# Substitutions in a nanobody against a Chloroflexales response regulator

A glutamate stands out at this site on a response regulator from Chloroflexales: a negative charge amid isoleucines, glycines, a methionine and neutral polar residues. The binder is a nanobody of 113 residues.

Target sequence: MASVLIVEDDWMHRDFLVRLLQIKGYEVRVAVSGEDAISDIGHHMPDAVVLDMGLPGISGYQVAHMIRTGAETNQIPIIALTAFALSEDYDRAMKAGCNAFETKPVDLDALHAKLQSLIAQRSASIS

Starting nanobody: DVQLQASGGGSVQAGGSLRLSCVASQNLSSNYILGWYRQVPGSQRERVALILQESKFYAGSVEGRFTISRDNAKNSIYLQMNNLKPEDSAVYYCRAMTFKSYWGQGTQVTVSS

Predicted starting complex, target first:
Amino acid sequence: MASVLIVEDDWMHRDFLVRLLQIKGYEVRVAVSGEDAISDIGHHMPDAVVLDMGLPGISGYQVAHMIRTGAETNQIPIIALTAFALSEDYDRAMKAGCNAFETKPVDLDALHAKLQSLIAQRSASIS
Amino acid sequence: DVQLQASGGGSVQAGGSLRLSCVASQNLSSNYILGWYRQVPGSQRERVALILQESKFYAGSVEGRFTISRDNAKNSIYLQMNNLKPEDSAVYYCRAMTFKSYWGQGTQVTVSS
Repeated sequence: MASVLIVEDDWMHRDFLVRLLQIKGYEVRVAVSGEDAISDIGHHMPDAVVLDMGLPGISGYQVAHMIRTGAETNQIPIIALTAFALSEDYDRAMKAGCNAFETKPVDLDALHAKLQSLIAQRSASIS
Repeated sequence: DVQLQASGGGSVQAGGSLRLSCVASQNLSSNYILGWYRQVPGSQRERVALILQESKFYAGSVEGRFTISRDNAKNSIYLQMNNLKPEDSAVYYCRAMTFKSYWGQGTQVTVSS
């Protein structure tokens, strides 16, 4: 069972994402802030992170950067979640170290497909 | 392990100022999220201010009144608190974190009306 950490400050969006990913069979954990996400990852590494780029305080871009600089965390798949789908948002997310990008409102099938693909790619690379 | 020592708390009249200090036992790299939190008995610790590299973030209730800063040469984190209000009374804790989190022992701030 693959584990996913959802990083989202809005409880409605968070609850929605948790329910949808649990239906797909993921073990889901949540963090409501960037610093909480970093703490959670340090305690128990997830198979992937779904990361709201528009977090208050420590931004999703800063979280992605920190994950990429950690010796044990630098390969964790990160899917950026944003309200806007401009090419600049995509470029910024990829430069921060995200592997993929999804817009709100979330297309569950697209998100699930990207999670499956990225987790499988990481597992193949490690083995 | 990083050891953090907080100081600078005390009693002050409303409208007054205090400066909190937090000294780390070792040099903290630019990748540390540094911050100040506060706690009133019976409540959860709440985030007051964070600093990561040059980026600073404040709780709405303290924005414009409090300033977080760091001095890497002294391994120190500061919180300048201006125009203090009775509702700012709490134990203030400093925190330094990457994927591990370290907390100071706390320093009491009491603001009388």

At the outset, the target's glutamate, E35, forms a salt bridge with nanobody framework residue R47. The binding loops gather nearby, with I33 in CDR1, L50, L52, S55 and F57 in CDR2, and M97 and F99 in CDR3.

All structures and binding changes here are computed predictions, not experimental observations. Each design is compared with its parent sequence, the best one so far.

## Design 1: L50M

What happens when flexible methionine replaces leucine in CDR2?

Result: The predicted effect is neutral, and the parent sequence stays. L50 rests against the target's I58, while M50 touches both I58 and E35. The longer reach brings no evident advantage.

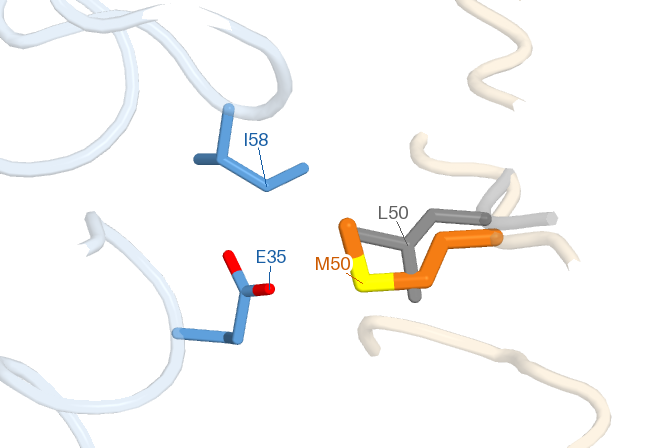
L50M near target E35 and I58, with the old side chain gray, the new one orange and target residues blue. Only one of the repeated predictions is pictured each time, with dashes for its possible hydrogen bonds; the discussion ignores those that don't recur across predictions.

## Design 2: I33V

How does trimming a carbon from this CDR1 side chain affect the design?

Result: I33V is expected to hurt greatly and is dropped. Isoleucine lies against the target's E35, I58 and M66, but valine no longer reaches E35. The extra carbon probably fills space between these residues.

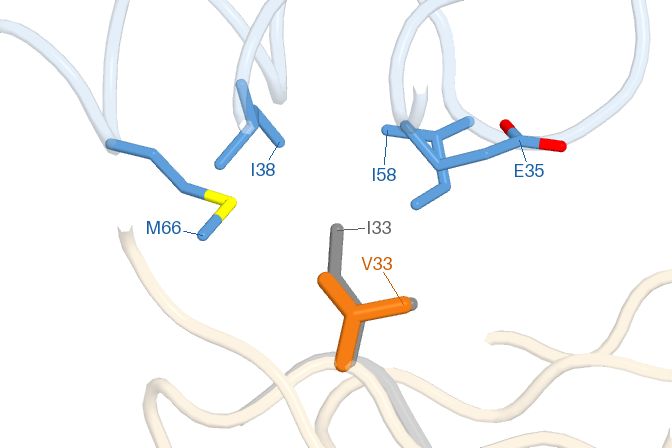
I33V with target E35, I38, I58 and M66.

## Design 3: I33Y and L52Y

What do tyrosines do at these CDR1 and CDR2 positions?

Result: The design ranks far worse. In the parent sequence, I33 meets target E35, I58 and M66, and L52 meets I58 and Q62. The variant cannot be placed reliably, so its contacts are unknown. The rings may be too bulky, though neither can be blamed individually.

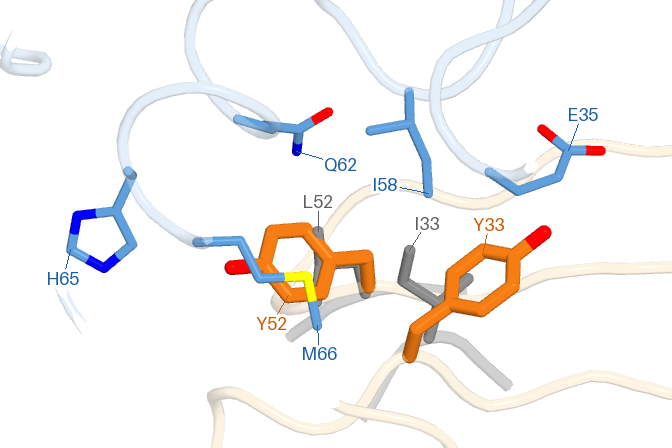
I33Y and L52Y with target E35, I58, Q62, H65 and M66.

## Design 4: I33V and F57H

What if valine at 33 comes with histidine in CDR2?

Result: The modelled interaction gets weaker, and neither substitution is kept. V33 again loses target E35. H57 gives up phenylalanine's contact with target I58, but stays against G57 and hydrogen-bonds to its backbone. The setback is smaller than with I33V alone, so that bond may partly compensate.

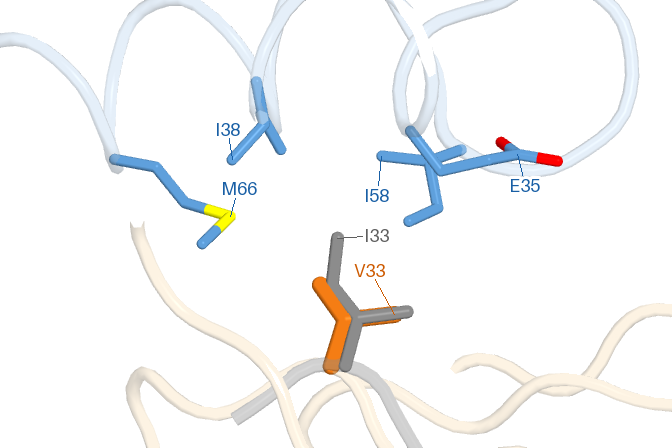
I33V beside target E35, I38, I58 and M66.

## Design 5: L52S

How does a small, polar serine compare with leucine here in CDR2?

Result: The predicted effect is strongly negative. L52 covers the target's I58 and Q62, whereas the serine variant has no dependable binding arrangement. Serine probably offers too little nonpolar surface for this patch.

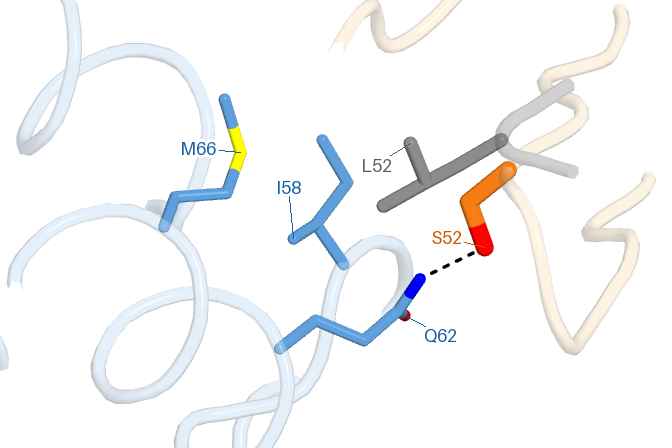
L52S with target I58, Q62 and M66.

## Design 6: F99H

What follows from exchanging the CDR3 phenylalanine for histidine?

Result: This design is expected to be a much weaker binder. F99 nestles among target I38, I41, G42, M66 and T73. The histidine's position is uncertain, but a smaller, polar ring seems poorly matched to this largely hydrophobic pocket.

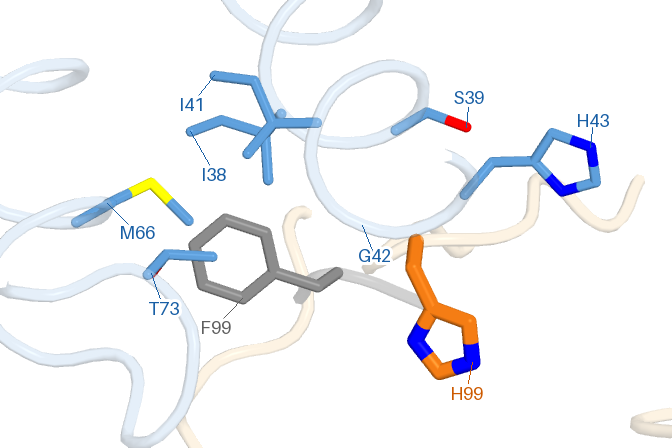
F99H among target I38, I41, G42, M66 and T73.

## Design 7: L52V and F57L

What happens when both CDR2 side chains shrink but stay hydrophobic?

Result: The pair ranks far worse. V52 still touches target I58 and Q62, and L57 still touches G57 and I58. Elsewhere, nanobody Q53 gains a hydrogen bond to target H65, while nanobody I33 loses E35. The interface may shift to accommodate the smaller residues, whose separate effects are unknown.

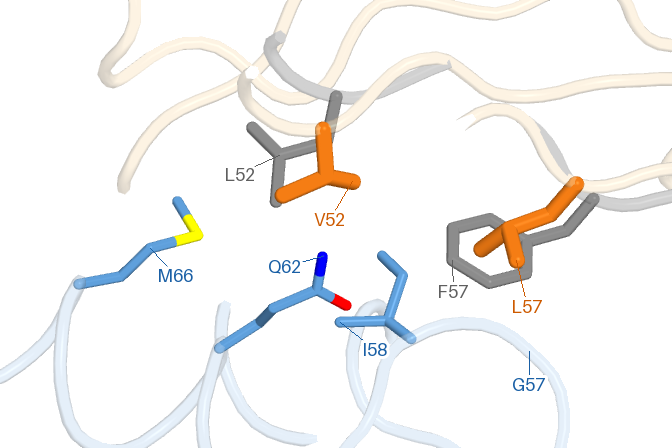
L52V and F57L with target G57, I58, Q62 and M66.

## Design 8: L50I

Does moving the side chain's branch point matter at position 50?

Result: The modelled interaction is essentially unchanged, so L50 remains. Both isomers contact the target's I58. Together with L50M, this suggests that the position accepts several hydrophobic shapes of similar size.

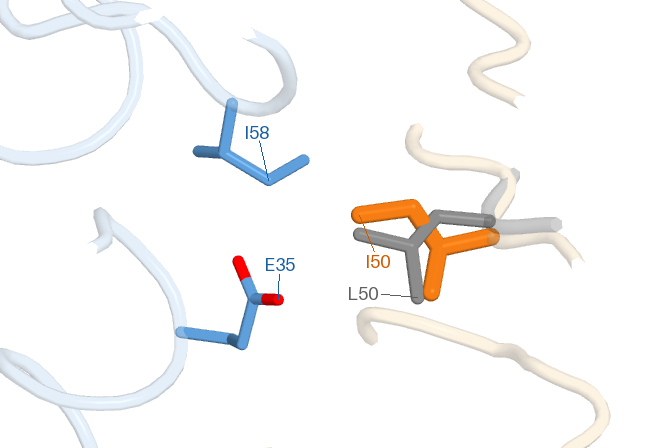
L50I with target E35 and I58.

## Design 9: F57Y and T98N

What comes of adding a hydroxyl in CDR2 and an amide in CDR3?

Result: The pair is expected to help, and both substitutions enter the parent sequence. Y57 keeps target G57 but loses I58 in this structure. T98 only grazes target I38 and M66, and N98 grazes just M66. These contacts do not explain the gain, and neither substitution can take sole credit.

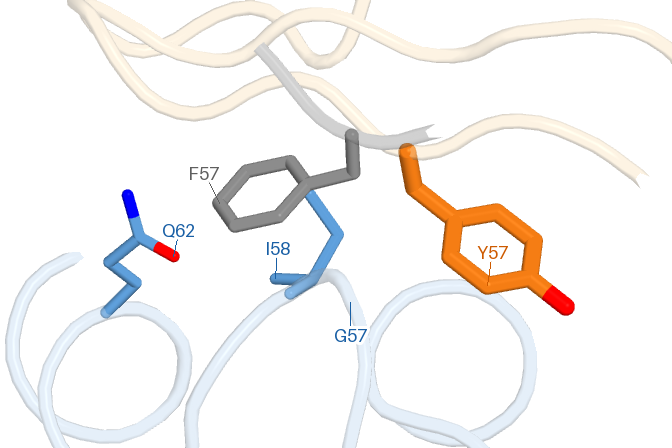
F57Y with target G57, I58 and Q62.

## Design 10: L50Y and S55R

How does CDR2 respond to a tyrosine and an arginine together?

Result: A large negative effect is predicted. In the current parent sequence, L50 leans on target E35 and S55 hydrogen-bonds to target Q62. No trustworthy complex emerges for the variant. Crowding by either larger residue, or loss of the serine's bond, could be responsible.

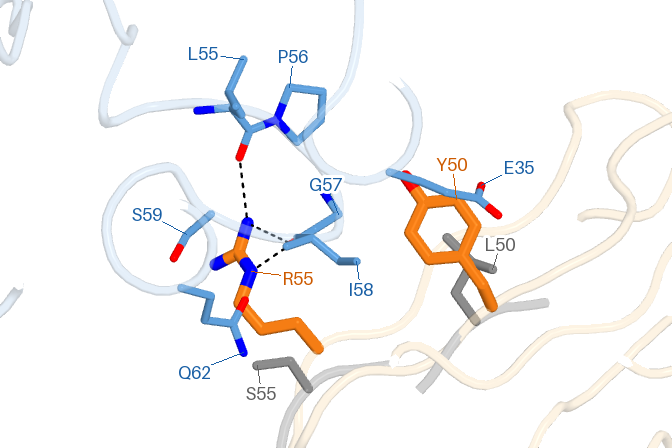
L50Y and S55R with target E35, G57, I58, Q62 and their neighbours.

## Design 11: R95L

What if leucine replaces the charged arginine at the base of CDR3?

Result: The design ranks better, and R95L is carried forward. R95 only brushes the target's S39, and L95 has no persistent target contact, so direct contacts do not account for this. Leucine might instead support the loop's conformation.

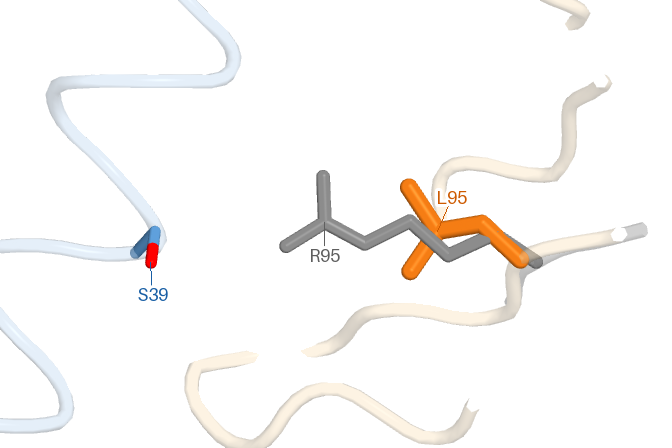
R95L with target S39.

## Design 12: F99L

How does a hydrophobic side chain without a ring fare at position 99?

Result: The modelled interaction gets much weaker. F99 now contacts target I38, I41, G42, M66, I67 and T73, of which leucine retains only I41 and T73. Nanobody L50 also loses I58, and L52 loses M66. An underfilled pocket apparently unsettles CDR2 as well.

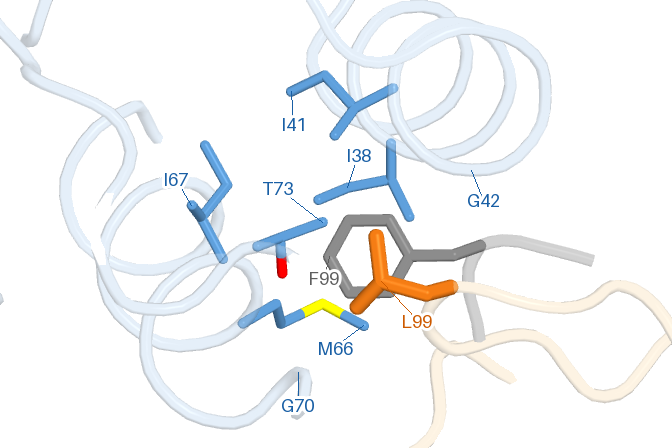
F99L among target I38, I41, G42, M66, I67 and T73.

## Design 13: S101F

What does an aromatic ring do at this CDR3 position on the interface's edge?

Result: S101F is expected to hurt severely. Serine makes only glancing contact with target S39, and the variant's placement is unresolved. There may be too little room for phenylalanine, or it may distort the loop carrying F99.

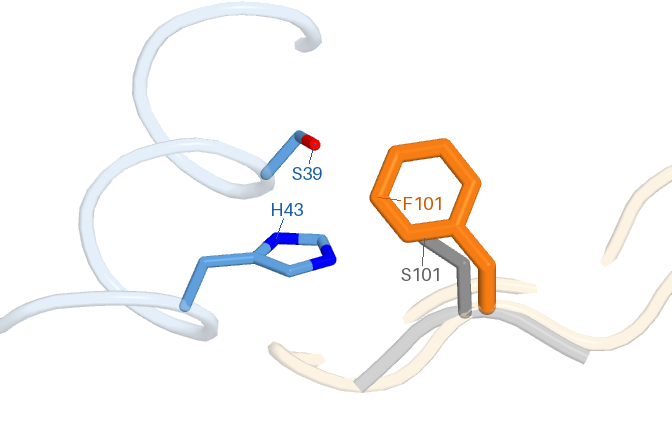
S101F with target S39 and H43.

## Design 14: F99Y

What is the effect of adding a hydroxyl to the ring at 99?

Result: F99Y ranks far below the parent sequence. Phenylalanine sits against nonpolar target residues including I38, I41 and I67, while tyrosine yields no reliable structure of the complex. Its hydroxyl may lack space or a hydrogen-bond partner there.

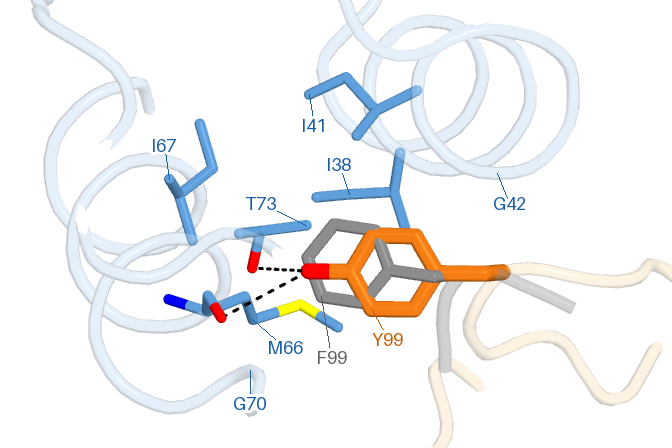
F99Y among target I38, I41, G42, M66, I67 and T73.

## Design 15: N31D and L52I

How does an acid in CDR1 combine with a leucine isomer in CDR2?

Result: Much weaker binding is expected. In the parent sequence, N31 hydrogen-bonds to target T69, and L52 fits against I58, Q62 and M66. The new contacts cannot be assigned with confidence. Aspartate lacks asparagine's hydrogen-bond donor and isoleucine branches closer to the backbone, and either difference could matter.

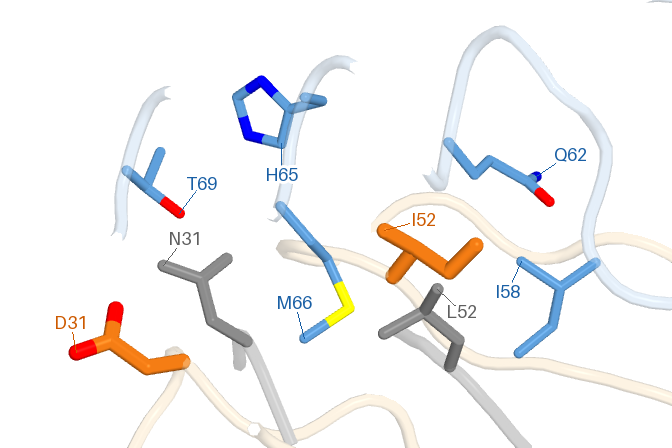
N31D and L52I with target I58, Q62, H65, M66 and T69.

## Design 16: F99W

What happens with tryptophan's larger ring system at 99?

Result: The predicted effect is large and negative. Phenylalanine's seat between target I38, G42, M66 and their neighbours gives way to an uncertain arrangement. Tryptophan is probably too big. With histidine, leucine and tyrosine also ranking poorly, the pocket appears to select for both shape and nonpolar character.

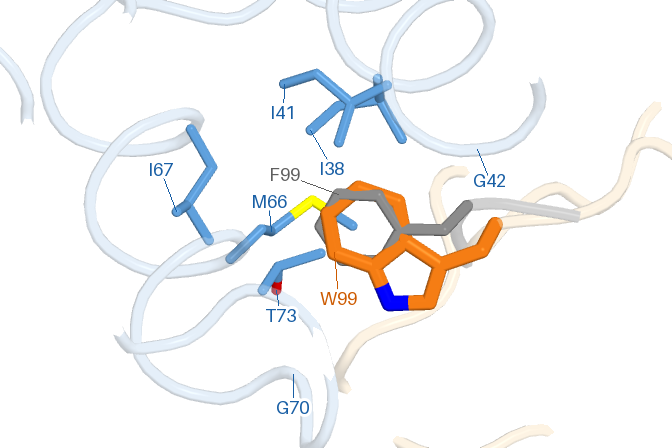
F99W among target I38, I41, G42, M66, I67 and T73.

## Design 17: L50M and Y57S

What if methionine at 50 accompanies serine at 57?

Result: The modelled interaction weakens sharply. In this parent sequence, Y57 lies over target G57 and I58 and hydrogen-bonds to Q62. S57 trades all that for a hydrogen bond to target E35, while M50 keeps E35 but loses I58. Since L50M alone is neutral in an earlier background, losing the ring is the likelier cause.

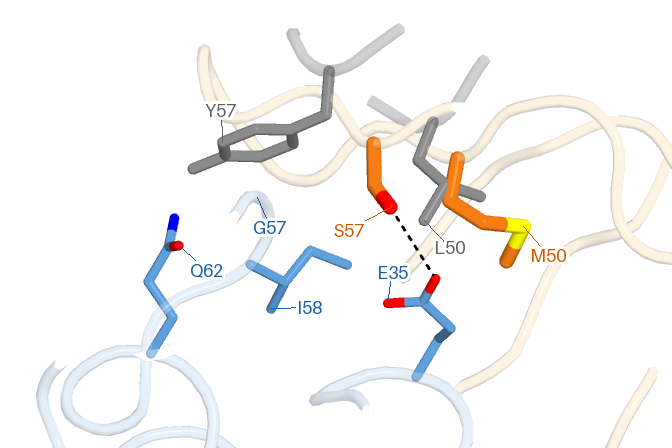
L50M and Y57S with target E35, G57, I58 and Q62.

## Design 18: M97L

How does branched leucine compare with methionine in CDR3?

Result: The predicted effect is positive, and M97L joins the parent sequence. Both residues contact target E35, I38 and S39, so a change of partners cannot explain the gain. Leucine has fewer rotatable bonds and may give up less freedom on binding.

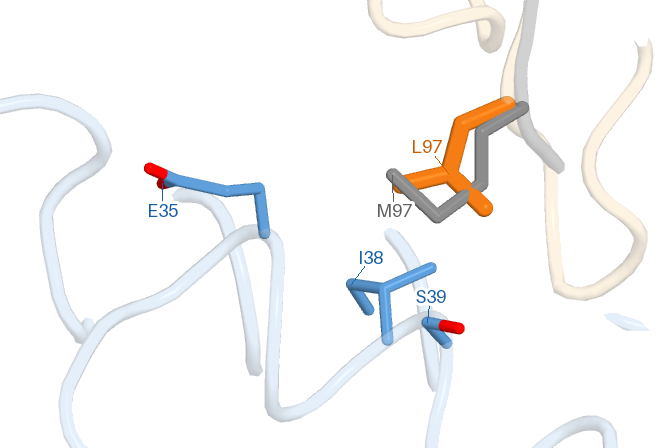
M97L with target E35, I38 and S39.

## Design 19: Y57E

What does glutamate do in place of the CDR2 tyrosine?

Result: Y57E is expected to hurt a great deal and is not kept. E57 still touches target G57, but loses the I58 contact and the hydrogen bond to Q62. It also brings a negative charge close to the target's E35, probably adding repulsion to the lost packing.

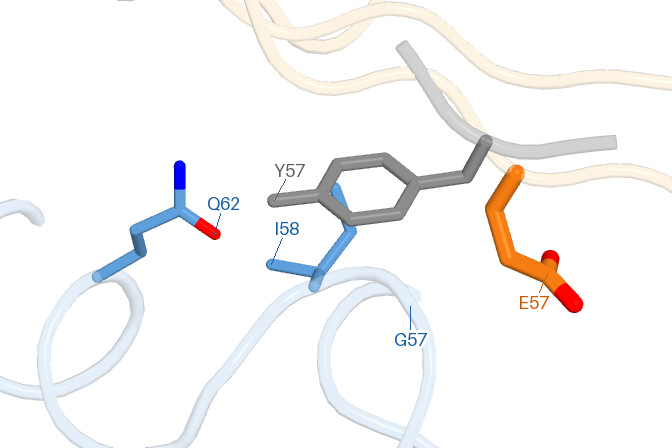
Y57E with target G57, I58 and Q62.

## The resulting nanobody

Design 18 is the best overall, carrying F57Y, R95L, M97L and T98N. It ranks far better than the starting nanobody, and its interface is predicted with confidence.

Final sequence: DVQLQASGGGSVQAGGSLRLSCVASQNLSSNYILGWYRQVPGSQRERVALILQESKYYAGSVEGRFTISRDNAKNSIYLQMNNLKPEDSAVYYCLALNFKSYWGQGTQVTVSS

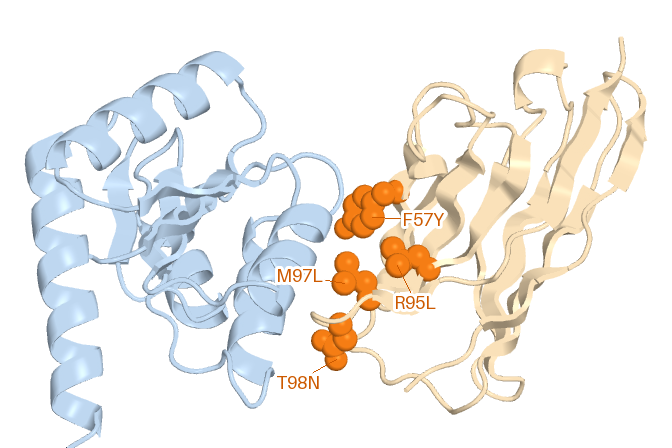
The whole final complex, with the target pale blue, the nanobody pale orange and side chains that differ from the start as orange spheres.

## What this target wants from a binder

The predictions favor closely fitted hydrophobic side chains, supported by polar bonds. The clearest preference is for phenylalanine at nanobody position 99, in the pocket formed by target I38, I41, G42, M66, I67 and T73. They also favor isoleucine at 33, reaching target E35 and M66, leucine at 52 against I58, Q62 and M66, and leucine at 97 along E35, I38 and S39.

Nanobody position 57 does best with tyrosine or phenylalanine over the target's G57 and I58 loop, while position 50 accepts leucine, isoleucine or methionine. Leucine is preferred to arginine at 95, apparently for indirect reasons. The best model retains the salt bridge from nanobody R47 to target E35 and the hydrogen bond from nanobody S55 to target Q62, though no design isolates their value.

The predictions argue against replacing F99, shrinking I33 or L52, putting a bulky ring at 101, or placing an acid at 57 near the target's E35. Combinations that put tyrosine at 33, 50 or 52 also rank poorly, so medium-sized aliphatic residues remain the favored choice there.